# Editing a nanobody against a DUF11 domain-containing protein

Our target was a DUF11 domain-containing protein from Thermaceae.

The target sequence, possibly a single domain of the protein: MMKHFGWRFATGLLCLIGLALAQASSDIRLDLKAFRVVSVQEQNRTVERLEPALDAKPGQVIQYQLTALNTLTSPLRRVALVIPIPPTTAYQAQSALPLRLGDTLVVPEFSFDGGKSYGHPPLKRKLKVVENGKEVEKEVEVKPEEYTHARWIIPQMEPQQTLTLTLRVIVR

The starting nanobody, numbered sequentially rather than by an antibody scheme: QLQLVESGGGLVQAGGSMRLSCAASRNIFGLDIGWHRQAPGKQRELVAKISIFITIYADSVKGRFTISRDNTKNTVYLQMNSLKVEDTAVYYCAAGDISSPKEYWGQGTQVTVSS

Backbone model:
Amino acid sequence: MMKHFGWRFATGLLCLIGLALAQASSDIRLDLKAFRVVSVQEQNRTVERLEPALDAKPGQVIQYQLTALNTLTSPLRRVALVIPIPPTTAYQAQSALPLRLGDTLVVPEFSFDGGKSYGHPPLKRKLKVVENGKEVEKEVEVKPEEYTHARWIIPQMEPQQTLTLTLRVIVR
Amino acid sequence: QLQLVESGGGLVQAGGSMRLSCAASRNIFGLDIGWHRQAPGKQRELVAKISIFITIYADSVKGRFTISRDNTKNTVYLQMNSLKVEDTAVYYCAAGDISSPKEYWGQGTQVTVSS
Repeated sequence: MMKHFGWRFATGLLCLIGLALAQASSDIRLDLKAFRVVSVQEQNRTVERLEPALDAKPGQVIQYQLTALNTLTSPLRRVALVIPIPPTTAYQAQSALPLRLGDTLVVPEFSFDGGKSYGHPPLKRKLKVVENGKEVEKEVEVKPEEYTHARWIIPQMEPQQTLTLTLRVIVR
Repeated sequence: QLQLVESGGGLVQAGGSMRLSCAASRNIFGLDIGWHRQAPGKQRELVAKISIFITIYADSVKGRFTISRDNTKNTVYLQMNSLKVEDTAVYYCAAGDISSPKEYWGQGTQVTVSS
């Protein structure tokens, strides 16, 4: 009998909705937080506030924030920072923010195949369909709701530099 | 309770390529696994690390090395290209488990780059 991957019992650890997750090491420190995005009315304006994400209900918007700190005295290279998108959520289109590093803009890329491959939206997949009795390949756009991972590739992360990456999802 | 076994080391000519493997005794999905190396008379240094949240490389390898993982084989790889004599070292696989503060280390595998 095939077991689910080891994270299926993450009720206390790896439920990426509403639980802060951190993995610290002697070379880089990671902290993943989840916030509920709440719209409130102030002075005839709608403003957004972030609340701790204790429980998540269908339709709520969750903002994930991944903070990374280079704890070394030397730079790190080709740093790939990934926010996994929980399958119980749907990526909110265009919510993953580019990261500004001086004059350089790091634009996120996305995967729909579990982090095996990445690209910039709009993503495409190839399907084999039968047309006129023959099998042909067609490209179909992958909707943002199908994204499984977001990734930022940082060319160089300086000693003691902190980076924060964000995206939003909608609870299914 | 995690065992790490390195393989793939040996002798290689400068400019050559070599792939190291680190086999884990259990599922690696949530592990933070990386490679460190120690040359004679030098301190151990980070080479590369991979997890579900991050992949990093030390400045010293300058884009010549690639870390990857295969969850179906519970194995992490280090592809080393354009090898230099300065890459000669014992290469150690090391892992951290998010459910424990312990770090786990393999026994190491020797990589020797000849001129």

Every structure here was a computed model of the target with its binder, and every outcome was predicted from those models rather than measured.

## Round 1: T55W

We began in the binder's CDR2 with T55W, replacing a threonine whose backbone hydrogen-bonded to the backbone of target A80. The variant came out far behind the starting design in the prediction, so the start remained the running best.

No reliable binding pose emerged. A backbone bond needs no particular side chain, but it does need the chains close together, and tryptophan may have been too bulky for that.

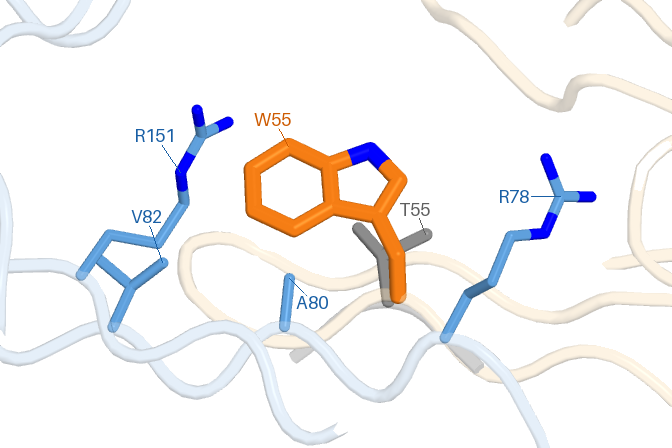
T55W near target R78, A80, V82 and R151, with the old side chain in gray, the new one in orange and target residues in blue. Only one of the repeated predictions is pictured each time, with dashes for its possible hydrogen bonds; the text goes by what most predictions agree on, which may be fewer bonds.

## Round 2: G30V

In CDR1, G30V gave a branched side chain to a glycine that had no lasting contact with the target. The prediction put it far behind the running best.

The binder could not be placed with confidence, and no lost contact at this position explained why. Glycine allows backbone angles that valine resists, so perhaps the loop changed shape.

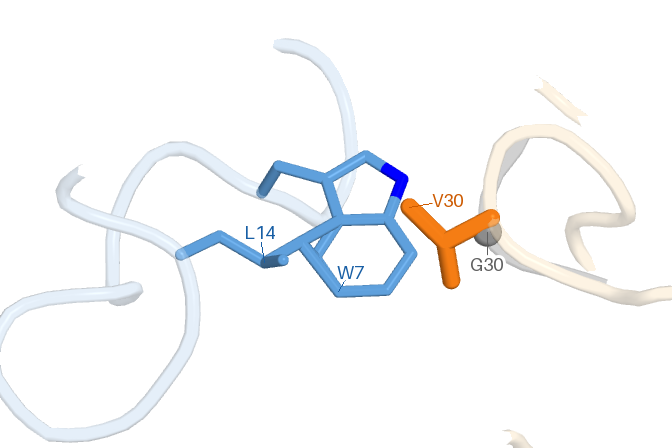
G30V, shown with target W7 and L14.

## Round 3: I54H

Back in CDR2, I54H replaced an isoleucine nestled among target I28, L30, V79 and L81. This one also came out far behind in the prediction.

The model found no convincing complex. Those neighbors were all aliphatic strand residues, and a polar imidazole buried among them would probably have given up water with little in return.

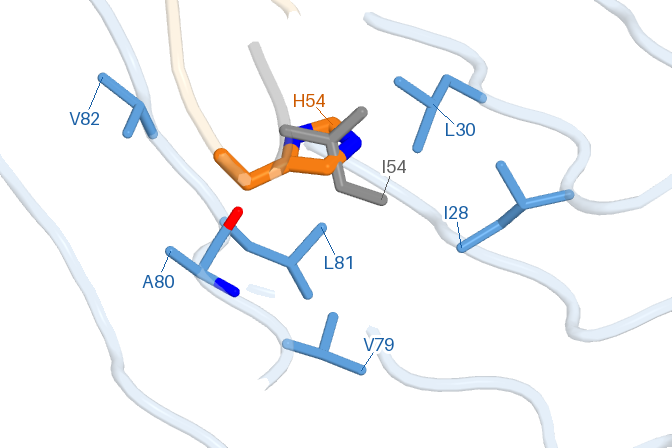
I54H among target I28, L30, V79 and L81.

## Round 4: I98N

What about CDR3? There, I98N put an amide in place of an isoleucine that leaned against target L21. In the prediction, the variant landed far behind the running best.

Its pose was uncertain. Asparagine is not much smaller than isoleucine, so the likelier problem was the loss of a hydrophobic surface.

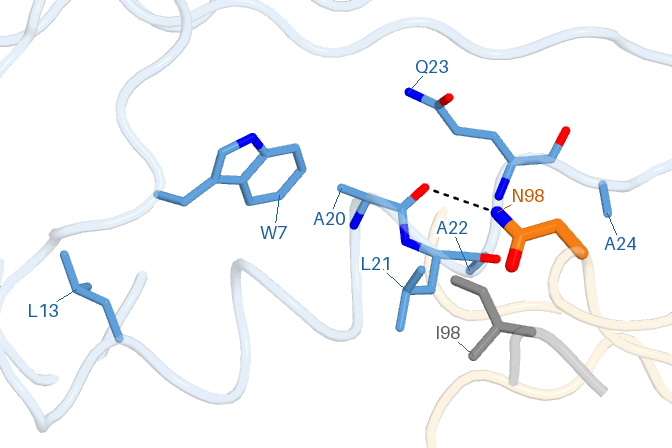
I98N with target residues A20 through A24.

## Round 5: Y57D

Binder Y57, in CDR2, made a backbone hydrogen bond with target R77 and rested against R78. Y57D brought a negative charge next to those arginines, and it came out far behind in the prediction.

We might have expected a salt bridge, but there was no dependable pose at all. Apparently an opposite charge could not replace what tyrosine provided, possibly a broad surface for the arginine to lie along.

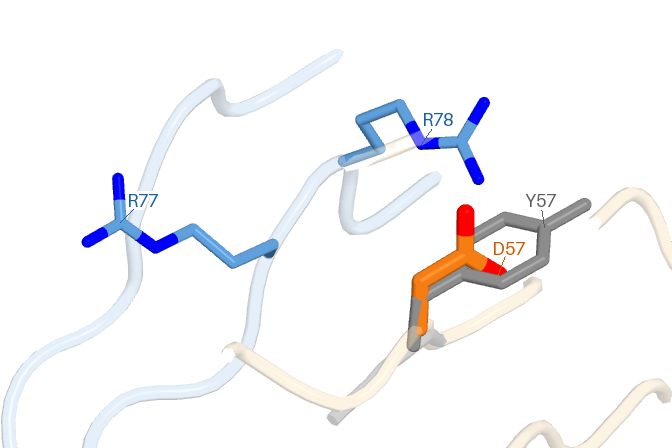
Y57D beside target R77 and R78.

## Round 6: Y57V

Y57V exchanged that same tyrosine, the neighbor of target R77 and R78, for a small hydrophobic residue. Again the running best stayed far ahead in the prediction.

The complex was left unresolved here too. With both aspartate and valine trailing, the shared cause may have been the loss of tyrosine's ring and reach.

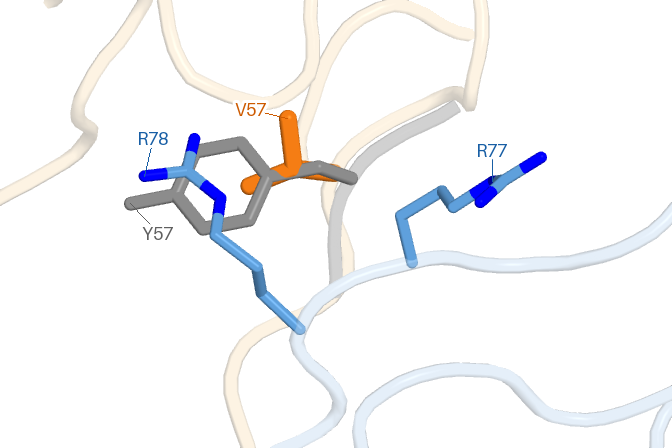
Y57V beside target R77 and R78.

## Round 7: G96A

G96A added a methyl group to a CDR3 glycine that did not consistently touch the target. That was enough to leave the variant far behind in the prediction.

No trustworthy pose remained, and the contacts offered no explanation. An effect on the conformation of CDR3 seemed plausible.

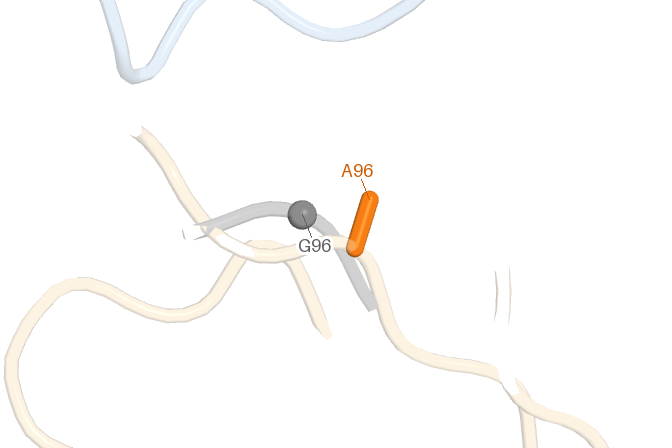
G96A, with no target residue near enough to draw.

## Round 8: S51G

S51G removed the side chain of a CDR2 serine, another residue without a regular partner on the target. The variant came out far ahead in the prediction and became the running best, so S51G was carried forward.

The glycine made no persistent contact either, which suggested an indirect benefit. Extra room or backbone freedom may have helped binder residues 53 to 57 settle along the target's strand.

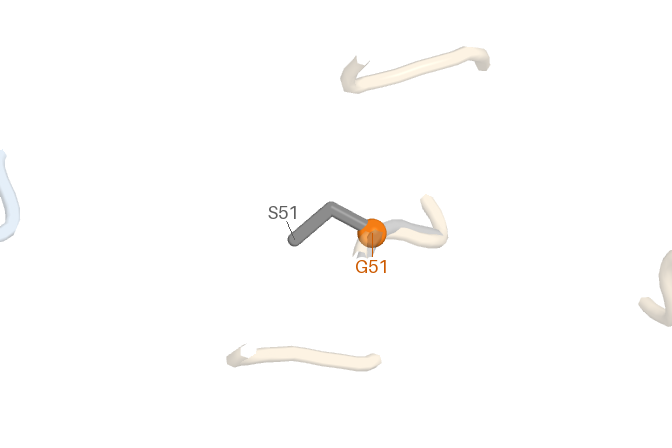
S51G, with no target residue within drawing distance.

## Round 9: I56Y

On that background, I56Y enlarged a CDR2 residue that touched target I28, L76 and V79. The prediction had it about level with the running best, and the edit was not kept.

Tyrosine held on to L76 and V79 but let go of I28. As the pose moved, binder I52 reached target P84 and binder F53 reached L66. Meanwhile, binder Y57 lost its backbone bond to R77, binder D59 left P75, and binder K62 approached the similarly charged R78. The gains and losses may have roughly canceled.

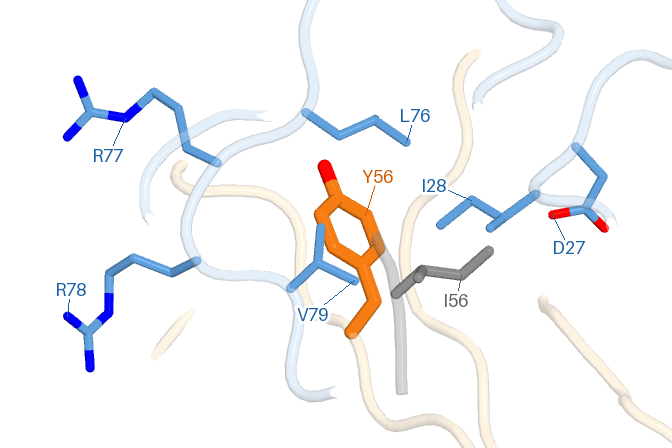
I56Y with target I28, L76, V79 and their neighbors.

## Round 10: E103D

E103D kept the charge of a CDR3 glutamate and shortened it by one carbon. That glutamate had no stable contact with the target. The shorter version came out far behind in the prediction.

Aspartate found no partner either, and the binder shifted, separating its D59 from target P75. That contact had also disappeared in round 9 with no overall penalty, so the contacts did not account for a drop this large.

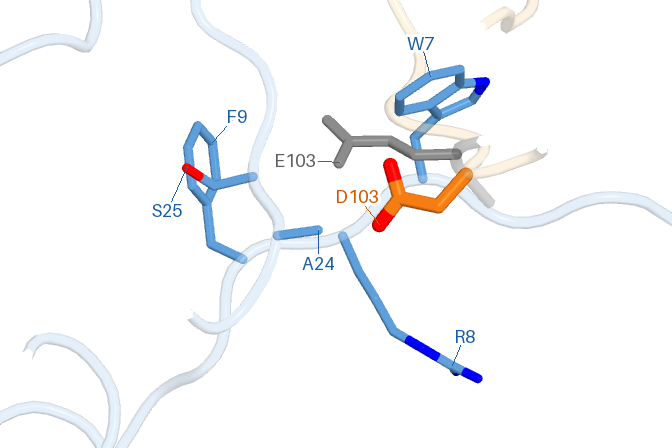
E103D with target W7, R8, F9, A24 and S25.

## Round 11: G96S

G96S returned us to the CDR3 glycine, still without a settled target contact, and gave it a small polar side chain. This variant came out ahead in the prediction, making S51G/G96S the running best.

The pose adjusted, and serine just grazed target Q23, hardly enough to explain the gain. Why serine, when alanine had trailed? Its hydroxyl may have supported a useful loop shape. But alanine had been tested without S51G, so the background could also have mattered.

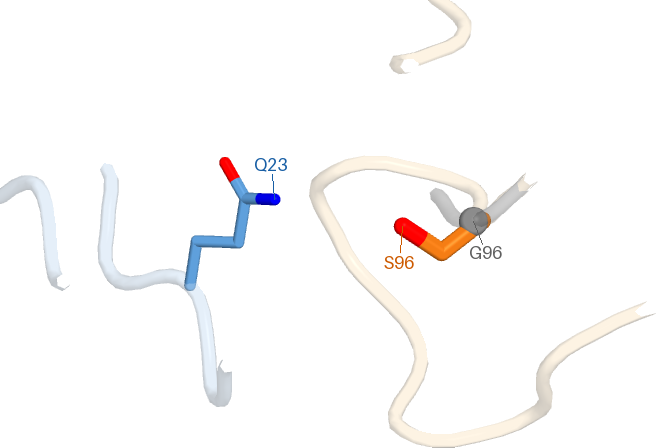
G96S near target Q23.

## Round 12: D97Y

Next door, D97Y traded an aspartate that held no consistent target contact for a large, neutral aromatic residue. It finished roughly even with the running best in the prediction, and D97 stayed.

Although the binder moved, the tyrosine did not engage the target. Probably neither side chain contributed much to the interface.

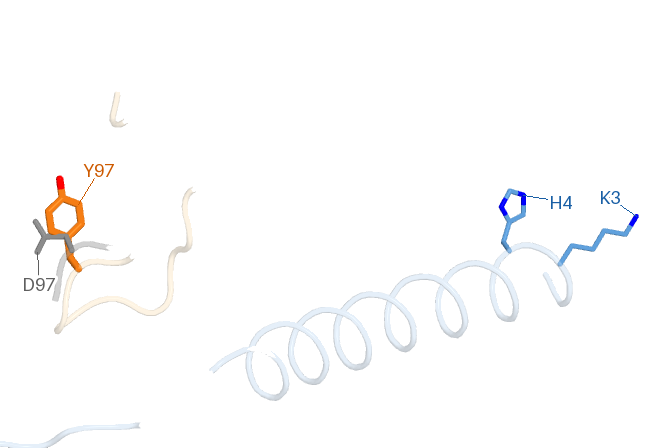
D97Y with target K3 and H4.

## Round 13: Y57H

Y57H put a smaller, more polar ring in place of the CDR2 tyrosine, which now lay against both target R77 and R78 and retained its backbone bond to R77. Histidine fell far behind in the prediction.

As with aspartate and valine, the model could not settle on a pose. A ring alone seemed insufficient, and tyrosine's size or its particular chemistry may have been needed.

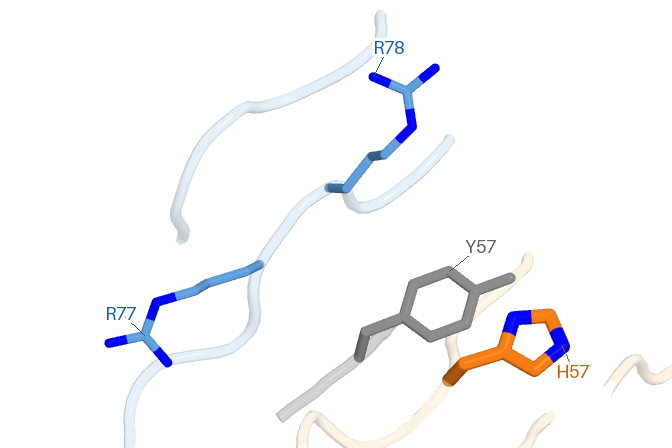
Y57H beside target R77 and R78.

## Round 14: T55Y

T55Y placed tyrosine where the binder's CDR2 backbone paired with target A80. The variant came out far behind the running best in the prediction.

The backbone bond survived, and the ring lay against A80. In the altered pose, binder H36 hydrogen-bonded to target D27, binder F53 met L66, and binder K62 neared the positive R78. Binder I56 lost I28, while binder Y57 lost its bond to R77 and its contact with R78. Together with T55W, this suggested that a bulky ring here disturbed the fit along the strand, even when it added contacts.

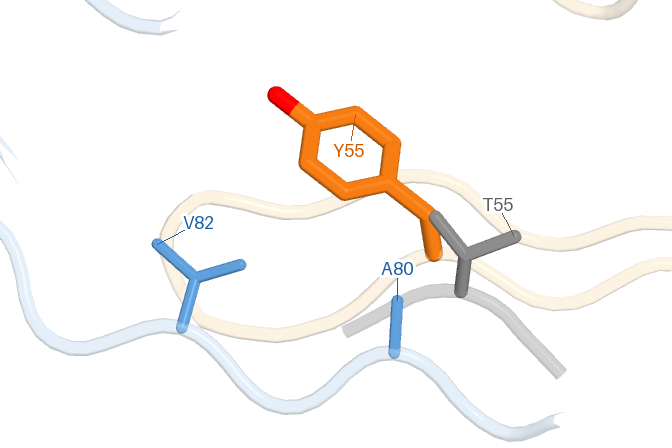
T55Y with target A80 and V82.

## Round 15: K49H

K49H replaced a CDR2 lysine that hydrogen-bonded to target S25 and formed a salt bridge with D27. The prediction placed the variant far behind.

It had no credible pose. Histidine is shorter than lysine and mostly uncharged at neutral pH, so it probably lacked both the reach and the charge to hold that target loop.

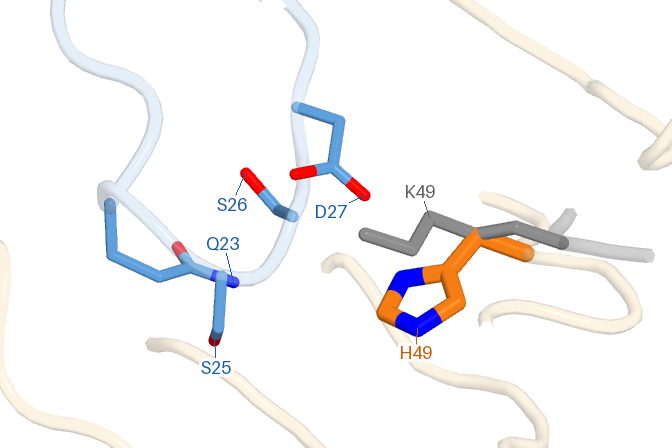
K49H with target Q23, S25, S26 and D27.

## Round 16: I56Y

I56Y came up again, now with G96S present and with the isoleucine still touching target I28, L76 and V79. This time it came out ahead in the prediction and joined the running best.

As before, tyrosine kept L76 and V79 and released I28, and binder F53 gained target L66. The shift also moved framework L46 from target D27 to L72 and L76, a better chemical match for leucine and a plausible source of the gain. Binder Y57 lost its bond to R77 and its contact with R78, so those losses alone were unlikely to explain round 14. Only G96S distinguished this background from that of round 9, so the value of a CDR2 edit appeared to depend on CDR3.

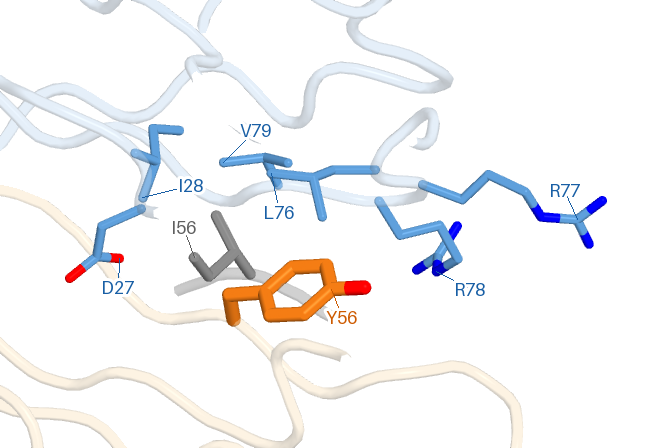
I56Y with target D27, I28 and L76 through V79.

## What the predictions favored

The best design overall carried S51G/I56Y/G96S. It came out far ahead of the start in the prediction, with a confidently modeled interface.

Its sequence was: QLQLVESGGGLVQAGGSMRLSCAASRNIFGLDIGWHRQAPGKQRELVAKIGIFITYYADSVKGRFTISRDNTKNTVYLQMNSLKVEDTAVYYCAASDISSPKEYWGQGTQVTVSS

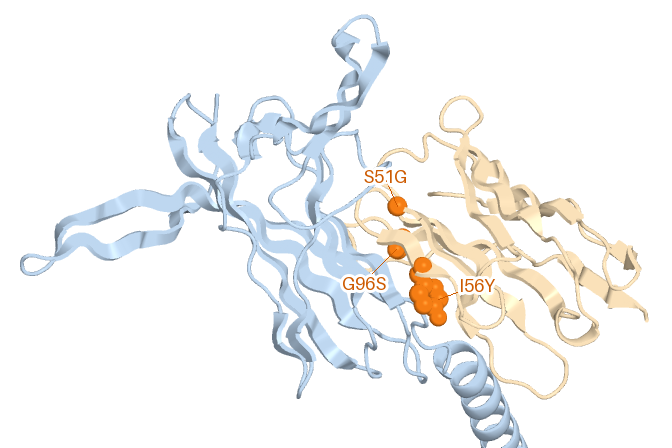
The whole final complex, with the target in pale blue, the binder in pale orange and the side chains that differ from the start as orange spheres.

So what did this target want? The predictions favored a CDR2 lying along the target's strand, with binder F53 and T55 making backbone bonds to V82 and A80. Hydrophobic side chains surrounded that pairing: binder I52 against target P84, F53 against L32, L66 and P84, I54 among I28, L30, V79 and L81, and Y56 against L76 and V79. Binder L46 and I98 extended the nonpolar contact, with I98 ending up beside target L30, D31 and L32.

They also favored complementary charges with enough reach. In the final model, binder K49 paired with target D27, D59 with R77, and E103 with R29. At binder positions with little direct contact, they preferred glycine at 30 and 51 and serine at 96. Tyrosine at 57 beat every replacement tried, although it had no persistent contact in the final model.

What they disfavored was a bulky aromatic at binder position 55, a polar replacement at 54 or 98, a smaller residue at 57, histidine at 49, or a shortened acid at 103.